Biochemist: The target is the pyrroloquinoline quinone biosynthesis peptide chaperone PqqD, from Paracoccaceae: MAERITLTEAHIVKMKRSVRLRFDKARGIQTMLAPERVVVLNETSVMILEALDGRSIGAILDDFAAKFTAPREAIAADVMTMLQDFTDKGYLEVA

The starting binder is a nanobody, numbered sequentially along its chain: DVQLQASGGGSVQAGGSLRLSCVASQNISRFFFLGWYRQVPGSQRERVALIIGRGTAYAGSVEGRFTISRDNAKNSIYLQMNNLKPEDSAVYYCRAESLNDYWGQGTQVTVSS

Predicted structure:
Amino acid sequence: MAERITLTEAHIVKMKRSVRLRFDKARGIQTMLAPERVVVLNETSVMILEALDGRSIGAILDDFAAKFTAPREAIAADVMTMLQDFTDKGYLEVA
Amino acid sequence: DVQLQASGGGSVQAGGSLRLSCVASQNISRFFFLGWYRQVPGSQRERVALIIGRGTAYAGSVEGRFTISRDNAKNSIYLQMNNLKPEDSAVYYCRAESLNDYWGQGTQVTVSS
């Protein structure tokens, strides 16, 4: 039984090498290409994925809190939810 | 759940102005992206203007003529449309985005030559 990693703000996550972002011109939508599927992304998900540059999640959240008007707690809830889901699905890995 | 109510569309002569409004049922400060999109029948919905944090971005075809703005106290997003052209005729939709997307019901803009 595989052990699930529960993300914290101290973690650093990255997209696996098998995963890439692609704009689908035919449909006019943002996508993430994974080995066995195509995932449709909204602008928020693309922004979060593009922020994965070797910083801790906490540092990314601090940066977003400085850029956006939402409270840090609300930003963290959205970002951690998305990162945890993508990590569970095998699109991201802890560095 | 978030609801968006778009209004302010109508008919106007080329060169005229309109101001669209979009009222949210919740605090708009919580969203990462706020925007206006437009669609003509048979085409994809296209992005017109976005608010991203403290910045804005515009489609090239409307830059200099349209201004997006927000009023957090009124939970409202606006699109000021100046020097309107017949090709601006479309249904205009507001959008608010966090992890989920929320769309207004649309408001028709018709620009006659």

Where do they meet?

Structural biologist: Along a mostly helical face of the target. The binder's CDR3 lies against target Asn42, Glu43 and Thr44 and reaches Asp78, Thr81 and Met82. CDR1 covers target Met47, Phe68 and Ile75, while CDR2 sits beside target Ala66 through Phe68. Every structure and binding outcome here comes from computation rather than measurement.

Biochemist: Does the variant with p.Glu97Arg and p.Ser98Arg, both in CDR3, show enhanced affinity over the starting design?

Structural biologist: No, predicted affinity is greatly diminished, so the start remains the running best. Glu97 hydrogen-bonds to target Asn42, Thr44 and the Glu43 backbone, and Ser98's backbone bonds to Asn42 and Thr44. The variant cannot be placed reliably. Two long, positive side chains may crowd this spot.

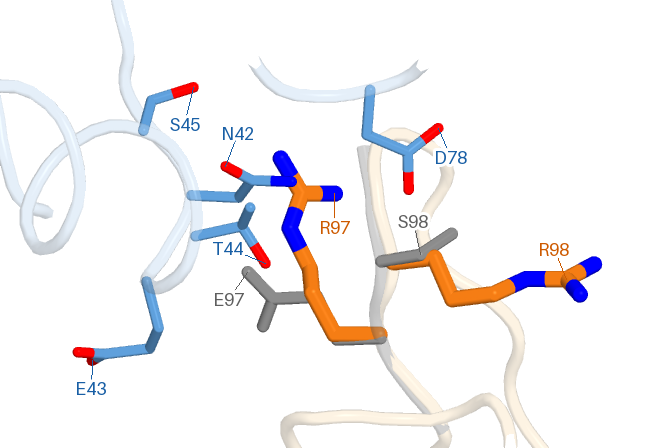
Binder p.Glu97Arg and p.Ser98Arg overlaid on the earlier pose near target Asn42, Glu43 and Thr44, with old side chains gray, new ones orange and target residues blue. In every panel, a dashed line is a polar contact in that particular model; the discussion ignores those that don't recur across predictions.

Biochemist: Would p.Phe33Met in CDR1, with p.Glu97His, make a stronger or a weaker candidate?

Structural biologist: Far weaker, the prediction suggests. Phe33 rests against target Glu43, Thr44 and Met47, beside Glu97's hydrogen bonds. No dependable binding arrangement emerges, and either replacement could be responsible.

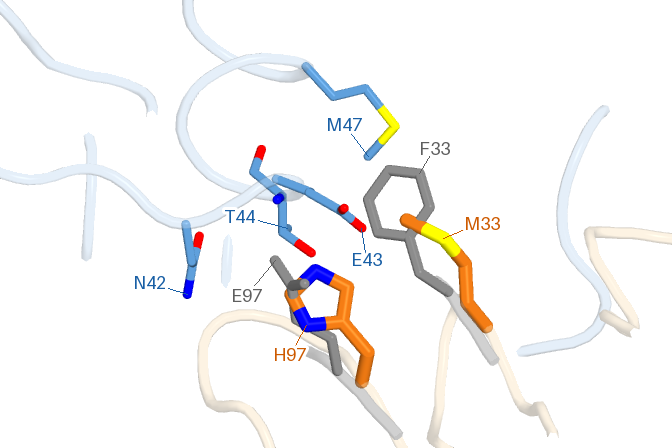
Binder p.Phe33Met and p.Glu97His beside target Asn42, Glu43, Thr44 and Met47.

Biochemist: Where does p.Gly53Arg, in CDR2, land relative to the running best?

Structural biologist: Far below it in the modelling. Gly53 only grazes target Lys67 and Phe68, yet arginine leaves the complex uncertain. The loop may need glycine's small size or backbone freedom.

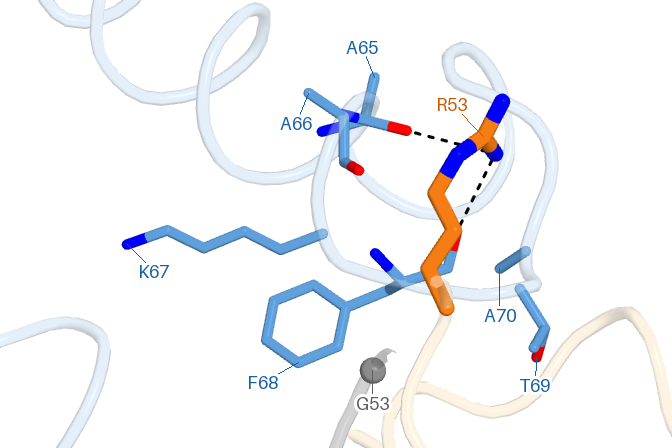
Binder p.Gly53Arg beside target Ala66, Lys67 and Phe68.

Biochemist: Is p.Gly53Tyr with p.Ser98Tyr an upgrade?

Structural biologist: No, a large predicted downgrade, with no trustworthy placement. Bulky rings replace small residues next to target Lys67 and Phe68 and next to Asn42 and Thr44. Crowding is plausible at either spot.

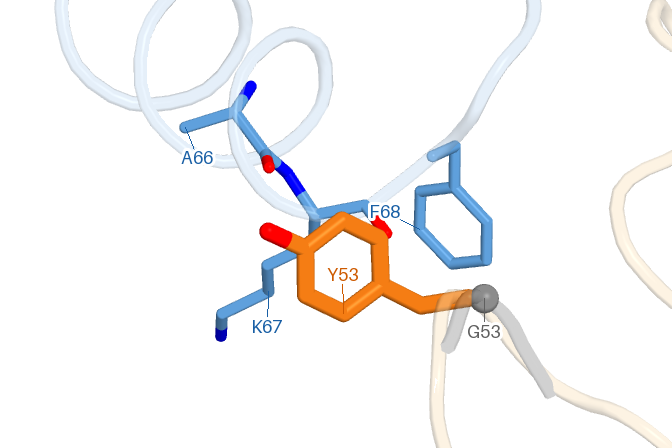
Binder p.Gly53Tyr overlaid on the earlier pose near target Ala66, Lys67 and Phe68.

Biochemist: Do p.Arg30Asn in CDR1 and p.Arg54Thr in CDR2 enhance affinity?

Structural biologist: No, computed affinity is sharply diminished. Arg30 just brushes target Ala70, while Arg54 hydrogen-bonds to the backbone of target Ala66 and Lys67. Threonine may lack that reach, but both positive charges go together, and the model is too uncertain to separate their effects.

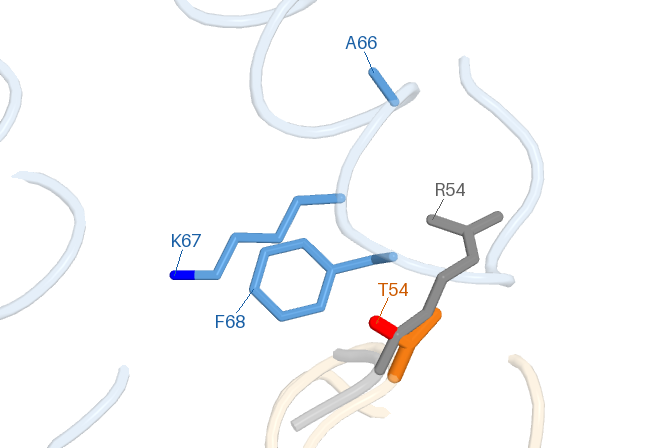
Binder p.Arg54Thr beside target Ala66, Lys67 and Phe68.

Biochemist: Would p.Phe32Pro in CDR1 and p.Asp101Asn in CDR3 give a stronger or a weaker candidate?

Structural biologist: Much weaker, by prediction, with the binder's position unresolved. Phe32 nestles among target Thr44, Met47, Phe68 and Ile75, and Asp101 hydrogen-bonds to target Asn42. Proline removes the ring and constrains the backbone, which I suspect matters more, though it isn't isolated.

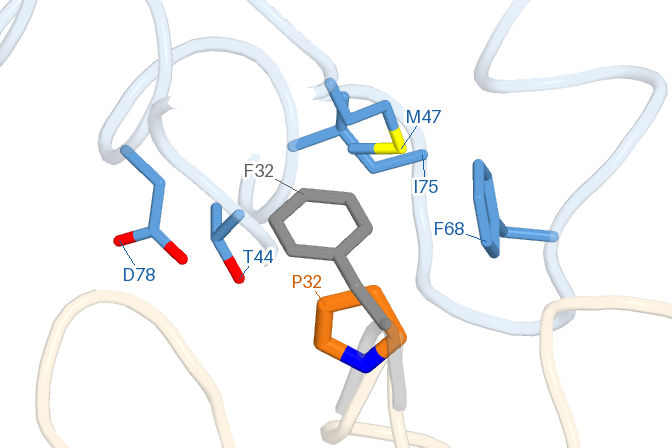
Binder p.Phe32Pro overlaid on the earlier pose near target Thr44, Met47, Phe68 and Ile75.

Biochemist: Where does p.Phe32Ile with p.Phe33Gly land?

Structural biologist: Far below the running best, as computed, and without a credible complex. Both rings covering target Thr44 and Met47 are gone. Isoleucine is hydrophobic, but paired with glycine it probably leaves too much surface uncovered.

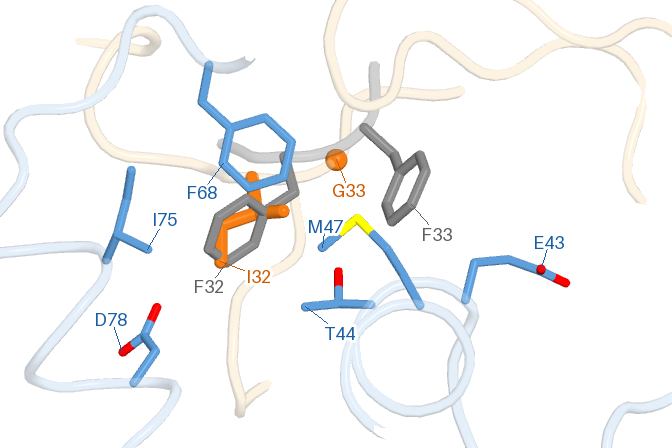
Binder p.Phe32Ile and p.Phe33Gly beside target Thr44, Met47, Phe68 and Ile75.

Biochemist: Is p.Phe32Tyr an upgrade?

Structural biologist: Yes, a predicted upgrade, and it becomes the running best. The ring still meets target Thr44, Phe68 and Ile75, and trades Met47 for contact and a hydrogen bond with target Asp78. Tyrosine seems to suit a hydrophobic patch with an acid at its rim. Elsewhere, framework Gln44 loses its bond to the target's Arg27 backbone.

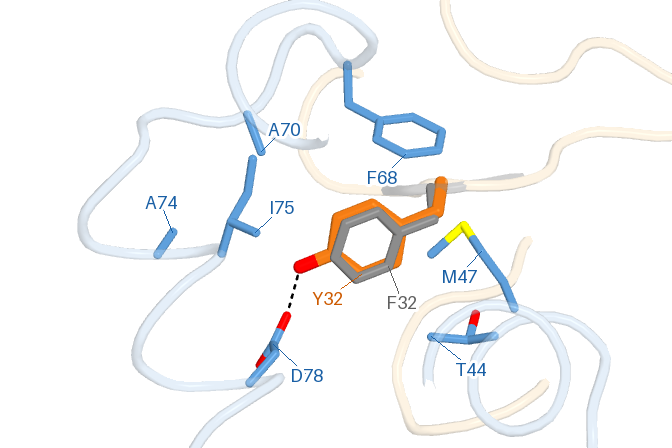
Binder p.Phe32Tyr among target Thr44, Phe68, Ile75 and Asp78.

Biochemist: Does p.Ser29Tyr, in CDR1, enhance affinity over that design?

Structural biologist: No, modelled affinity is diminished. Tyr29 keeps serine's backbone hydrogen bond to target Thr69 and even makes one to the target's Ala70 backbone. The contacts don't explain the drop.

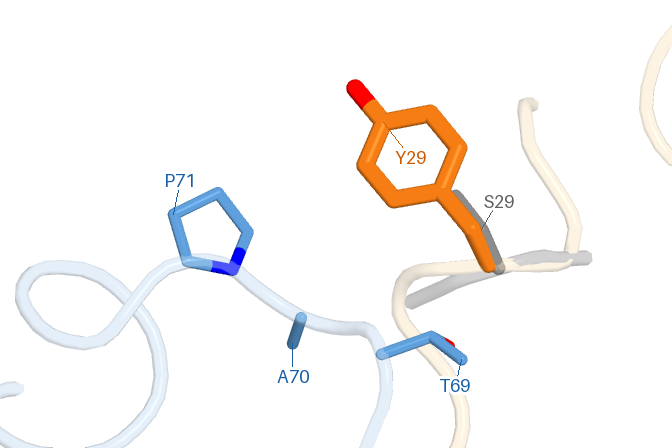
Binder p.Ser29Tyr beside target Thr69, Ala70 and Pro71.

Biochemist: Would p.Tyr32Ser be stronger or weaker?

Structural biologist: Far weaker, it seems from the prediction, which finds no settled pose. Serine keeps a hydroxyl, but is presumably too short to reach target Asp78 or fill the space against Phe68 and Ile75.

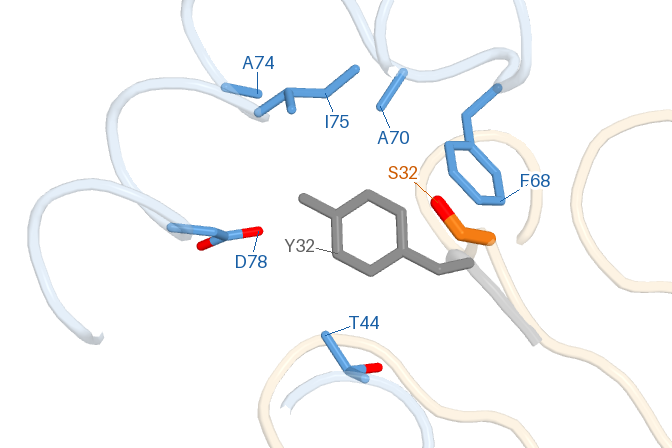
Binder p.Tyr32Ser overlaid on the earlier pose near target Phe68, Ile75 and Asp78.

Biochemist: Where does p.Tyr32Phe with p.Glu97Asp land?

Structural biologist: Far below the running best in the modelling. Phe32 regains target Met47 but loses Phe68 and Asp78. Asp97 hydrogen-bonds to target Asn42 and Thr44, but brings its negative charge close to target Glu43. Both changes may cost something, even though binder Arg95 gains a salt bridge to Glu43.

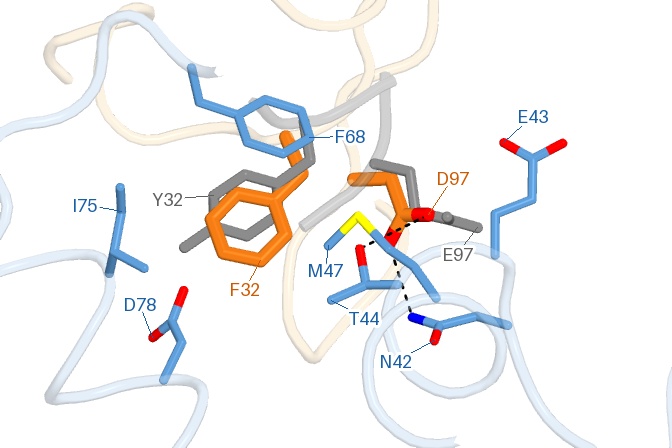
Binder p.Tyr32Phe and p.Glu97Asp near target Glu43, Thr44, Phe68 and Asp78.

Biochemist: Is p.Arg54Lys with p.Glu97Leu an upgrade?

Structural biologist: No, a predicted downgrade. Arg54 only skims the target in the running best, whereas Lys54 bonds to the target's Ala66 backbone. Leu97 rests against target Asn42 and Glu43 without glutamate's hydrogen bonds. Binder Arg95 takes over the Glu43 salt bridge from framework Arg47, and binder Leu99 loses target Thr81. The losses may outweigh the gains, but neither replacement is isolated.

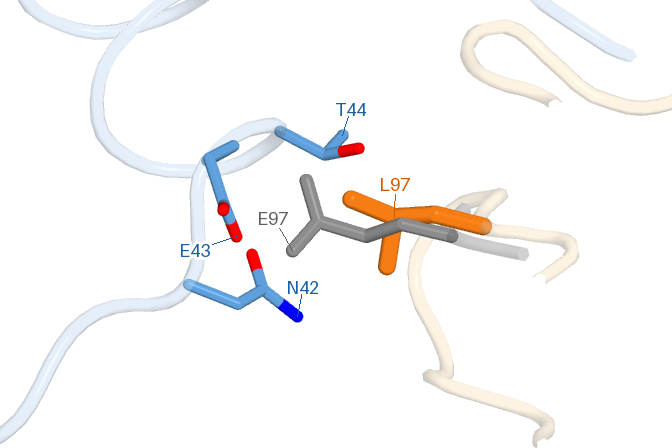
Binder p.Glu97Leu beside target Asn42, Glu43 and Thr44.

Biochemist: Does p.Gly53Leu enhance affinity?

Structural biologist: No, expected affinity is greatly diminished, and the placement becomes unreliable. A hydrophobic side chain beside target Phe68 fares as badly as arginine did, suggesting a problem of space or loop shape more than charge.

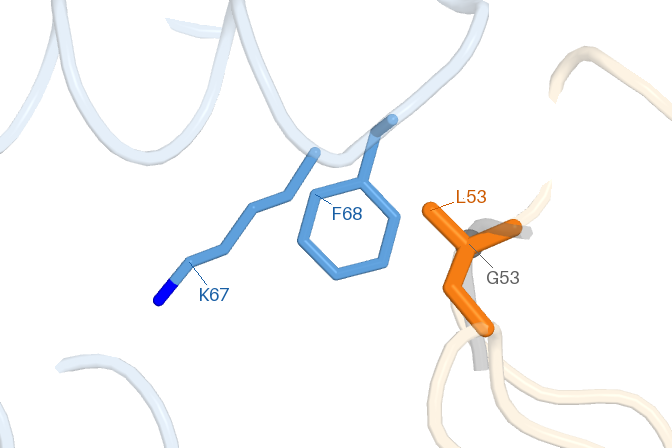
Binder p.Gly53Leu beside target Lys67 and Phe68.

Biochemist: Would p.Tyr32Asn with p.Leu99Asn, in CDR3, be stronger or weaker?

Structural biologist: Much weaker, as computed, with no convincing complex. Tyr32 covers target Phe68 and Ile75, while Leu99 lies against target Asp78, Thr81 and Met82. Small polar amides probably cannot replace that buried surface, though their shares of the loss are unknown.

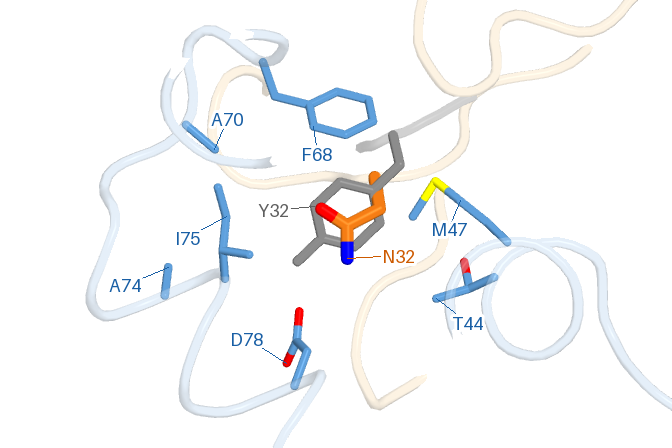
Binder p.Tyr32Asn near target Thr44, Phe68, Ile75 and Asp78.

Biochemist: Where does p.Ile52Glu with p.Arg54Lys, both in CDR2, land?

Structural biologist: Above the running best in the prediction, so both carry forward. Ile52 touches target Phe68. Glu52 keeps that contact and also lies along target Lys67, forming a salt bridge, while Lys54 hardly reaches Lys67. The charge pairing is the likelier benefit, although the replacements come together.

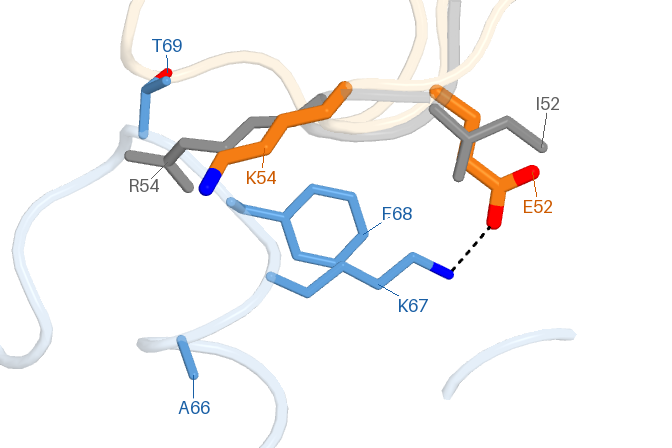
Binder p.Ile52Glu and p.Arg54Lys beside target Ala66, Lys67 and Phe68.

Biochemist: Is p.Phe33Asn an upgrade?

Structural biologist: No, a large predicted downgrade. Asn33 loses target Met47 and scarcely meets Glu43 and Thr44. Binder Glu97 and Ser98 gain bonds to target Asn42, but Glu97 also nears the like-charged Glu43. Meanwhile Tyr32 loses target Ile75, Leu99 loses Thr81, and Glu52's salt bridge breaks. The Phe33 ring apparently helps seat all three loops.

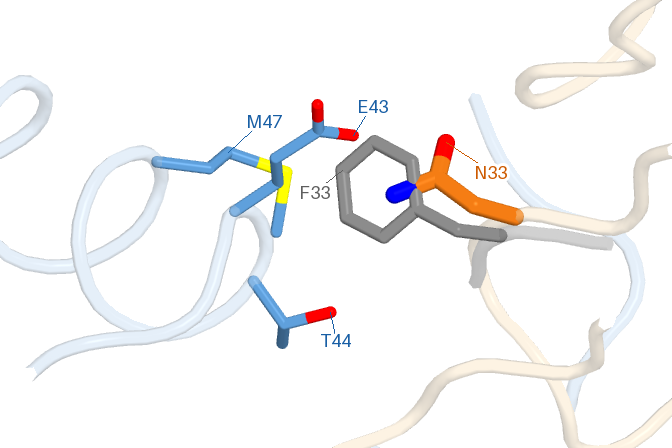
Binder p.Phe33Asn beside target Glu43, Thr44 and Met47.

Biochemist: Does p.Phe33Met with p.Glu97Ala enhance affinity?

Structural biologist: No, predicted affinity is greatly diminished. Met33 retains only target Glu43, and Ala97 makes just glancing contact with Thr44. Binder Arg95 pairs with Glu43 and Ser98 bonds to Asn42, but Tyr32 and Leu99 again lose Ile75 and Thr81. That echo of p.Phe33Asn points toward the missing ring, though alanine may contribute.

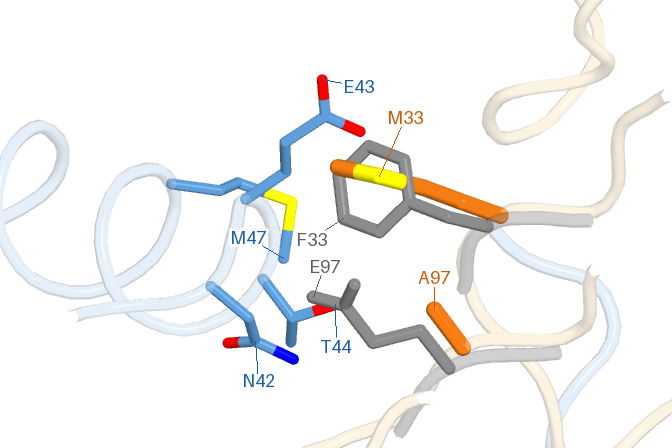
Binder p.Phe33Met and p.Glu97Ala beside target Asn42, Glu43, Thr44 and Met47.

Biochemist: Would p.Glu97Leu with p.Ser98Ala be stronger or weaker?

Structural biologist: Stronger, the modelling suggests, and this becomes the running best. Leu97 gives up glutamate's hydrogen bonds but covers target Asn42 and Glu43 without a competing charge, and binder Arg95 forms a salt bridge with Glu43. Ala98 keeps the backbone bond to target Thr44. Binder Leu99 loses Met82, and Asp101 its bond to Asn42. Leu97 appeared earlier in a weaker design, so its value may depend on Ala98 or Glu52.

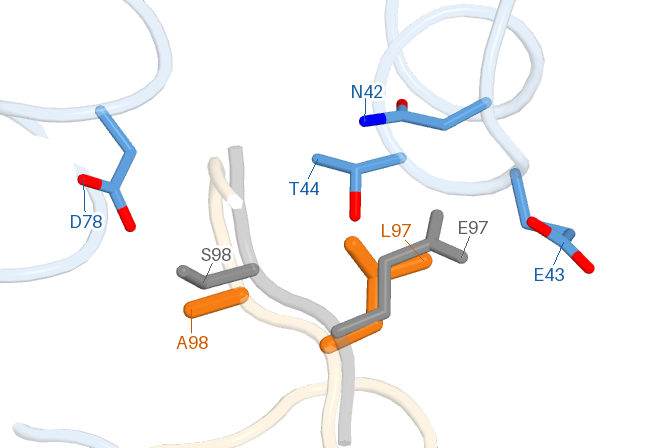
Binder p.Glu97Leu and p.Ser98Ala near target Asn42, Glu43, Thr44 and Asp78.

Biochemist: Where does p.Gly53Asn with p.Ala98Thr land?

Structural biologist: Below the running best, as computed. Asn53 presses against target Lys67 and Phe68 and bonds to the Lys67 backbone, Thr98 keeps the Thr44 bond, and binder Leu99 regains Met82. But Glu52's salt bridge to Lys67 disappears. Asparagine may disturb that pairing, although threonine's effect isn't separated.

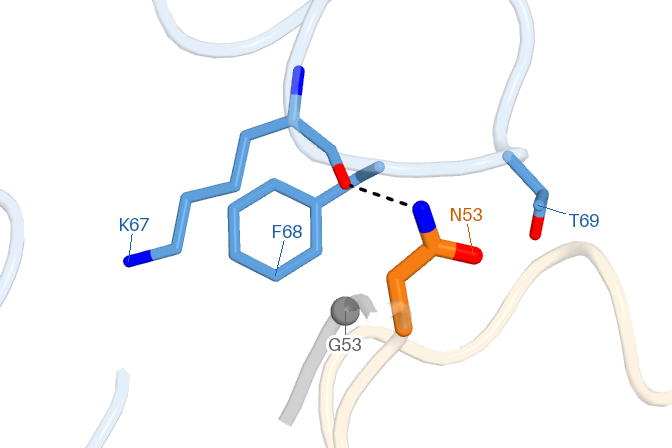
Binder p.Gly53Asn beside target Lys67, Phe68 and Thr69.

Biochemist: Which design is best overall?

Structural biologist: The one carrying p.Phe32Tyr, p.Ile52Glu, p.Arg54Lys, p.Glu97Leu and p.Ser98Ala. It is predicted to bind far better than the start, with a confidently modelled interface: DVQLQASGGGSVQAGGSLRLSCVASQNISRFYFLGWYRQVPGSQRERVALIEGKGTAYAGSVEGRFTISRDNAKNSIYLQMNNLKPEDSAVYYCRALALNDYWGQGTQVTVSS

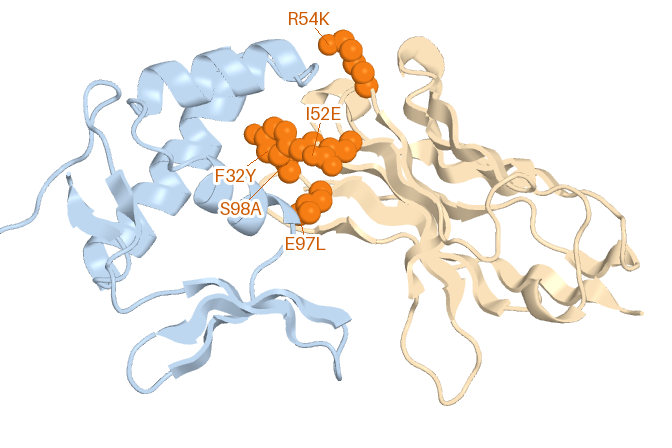
The whole final complex, with the target pale blue, the binder pale orange and side chains that differ from the start as orange spheres.

Biochemist: What does this target want from a binder?

Structural biologist: The predictions favor two aromatic residues in CDR1: Tyr32, filling the patch at target Thr44, Phe68 and Ile75 while bonding to Asp78, and Phe33, against target Glu43 and Thr44. They favor complementary charges on either side, with binder Glu52 at target Lys67 and binder Arg95 at target Glu43, though that second bridge also appears in weaker designs.

In CDR3, the favored combination is Leu97 over target Asn42 and Glu43, a small Ala98, and Leu99 against target Asp78 and Thr81. Binder positions 29, 98 and 99 supply backbone hydrogen bonds, to target Thr69 and Ala70, Thr44, and Asn42 respectively.

The predictions disfavor losing either CDR1 ring, replacing Gly53, adding bulk at 29 or 98, and bringing an acid too close to target Glu43. Several of these lessons rest on paired replacements, so they are firmest for binder positions 32, 33 and 53, where single replacements support them.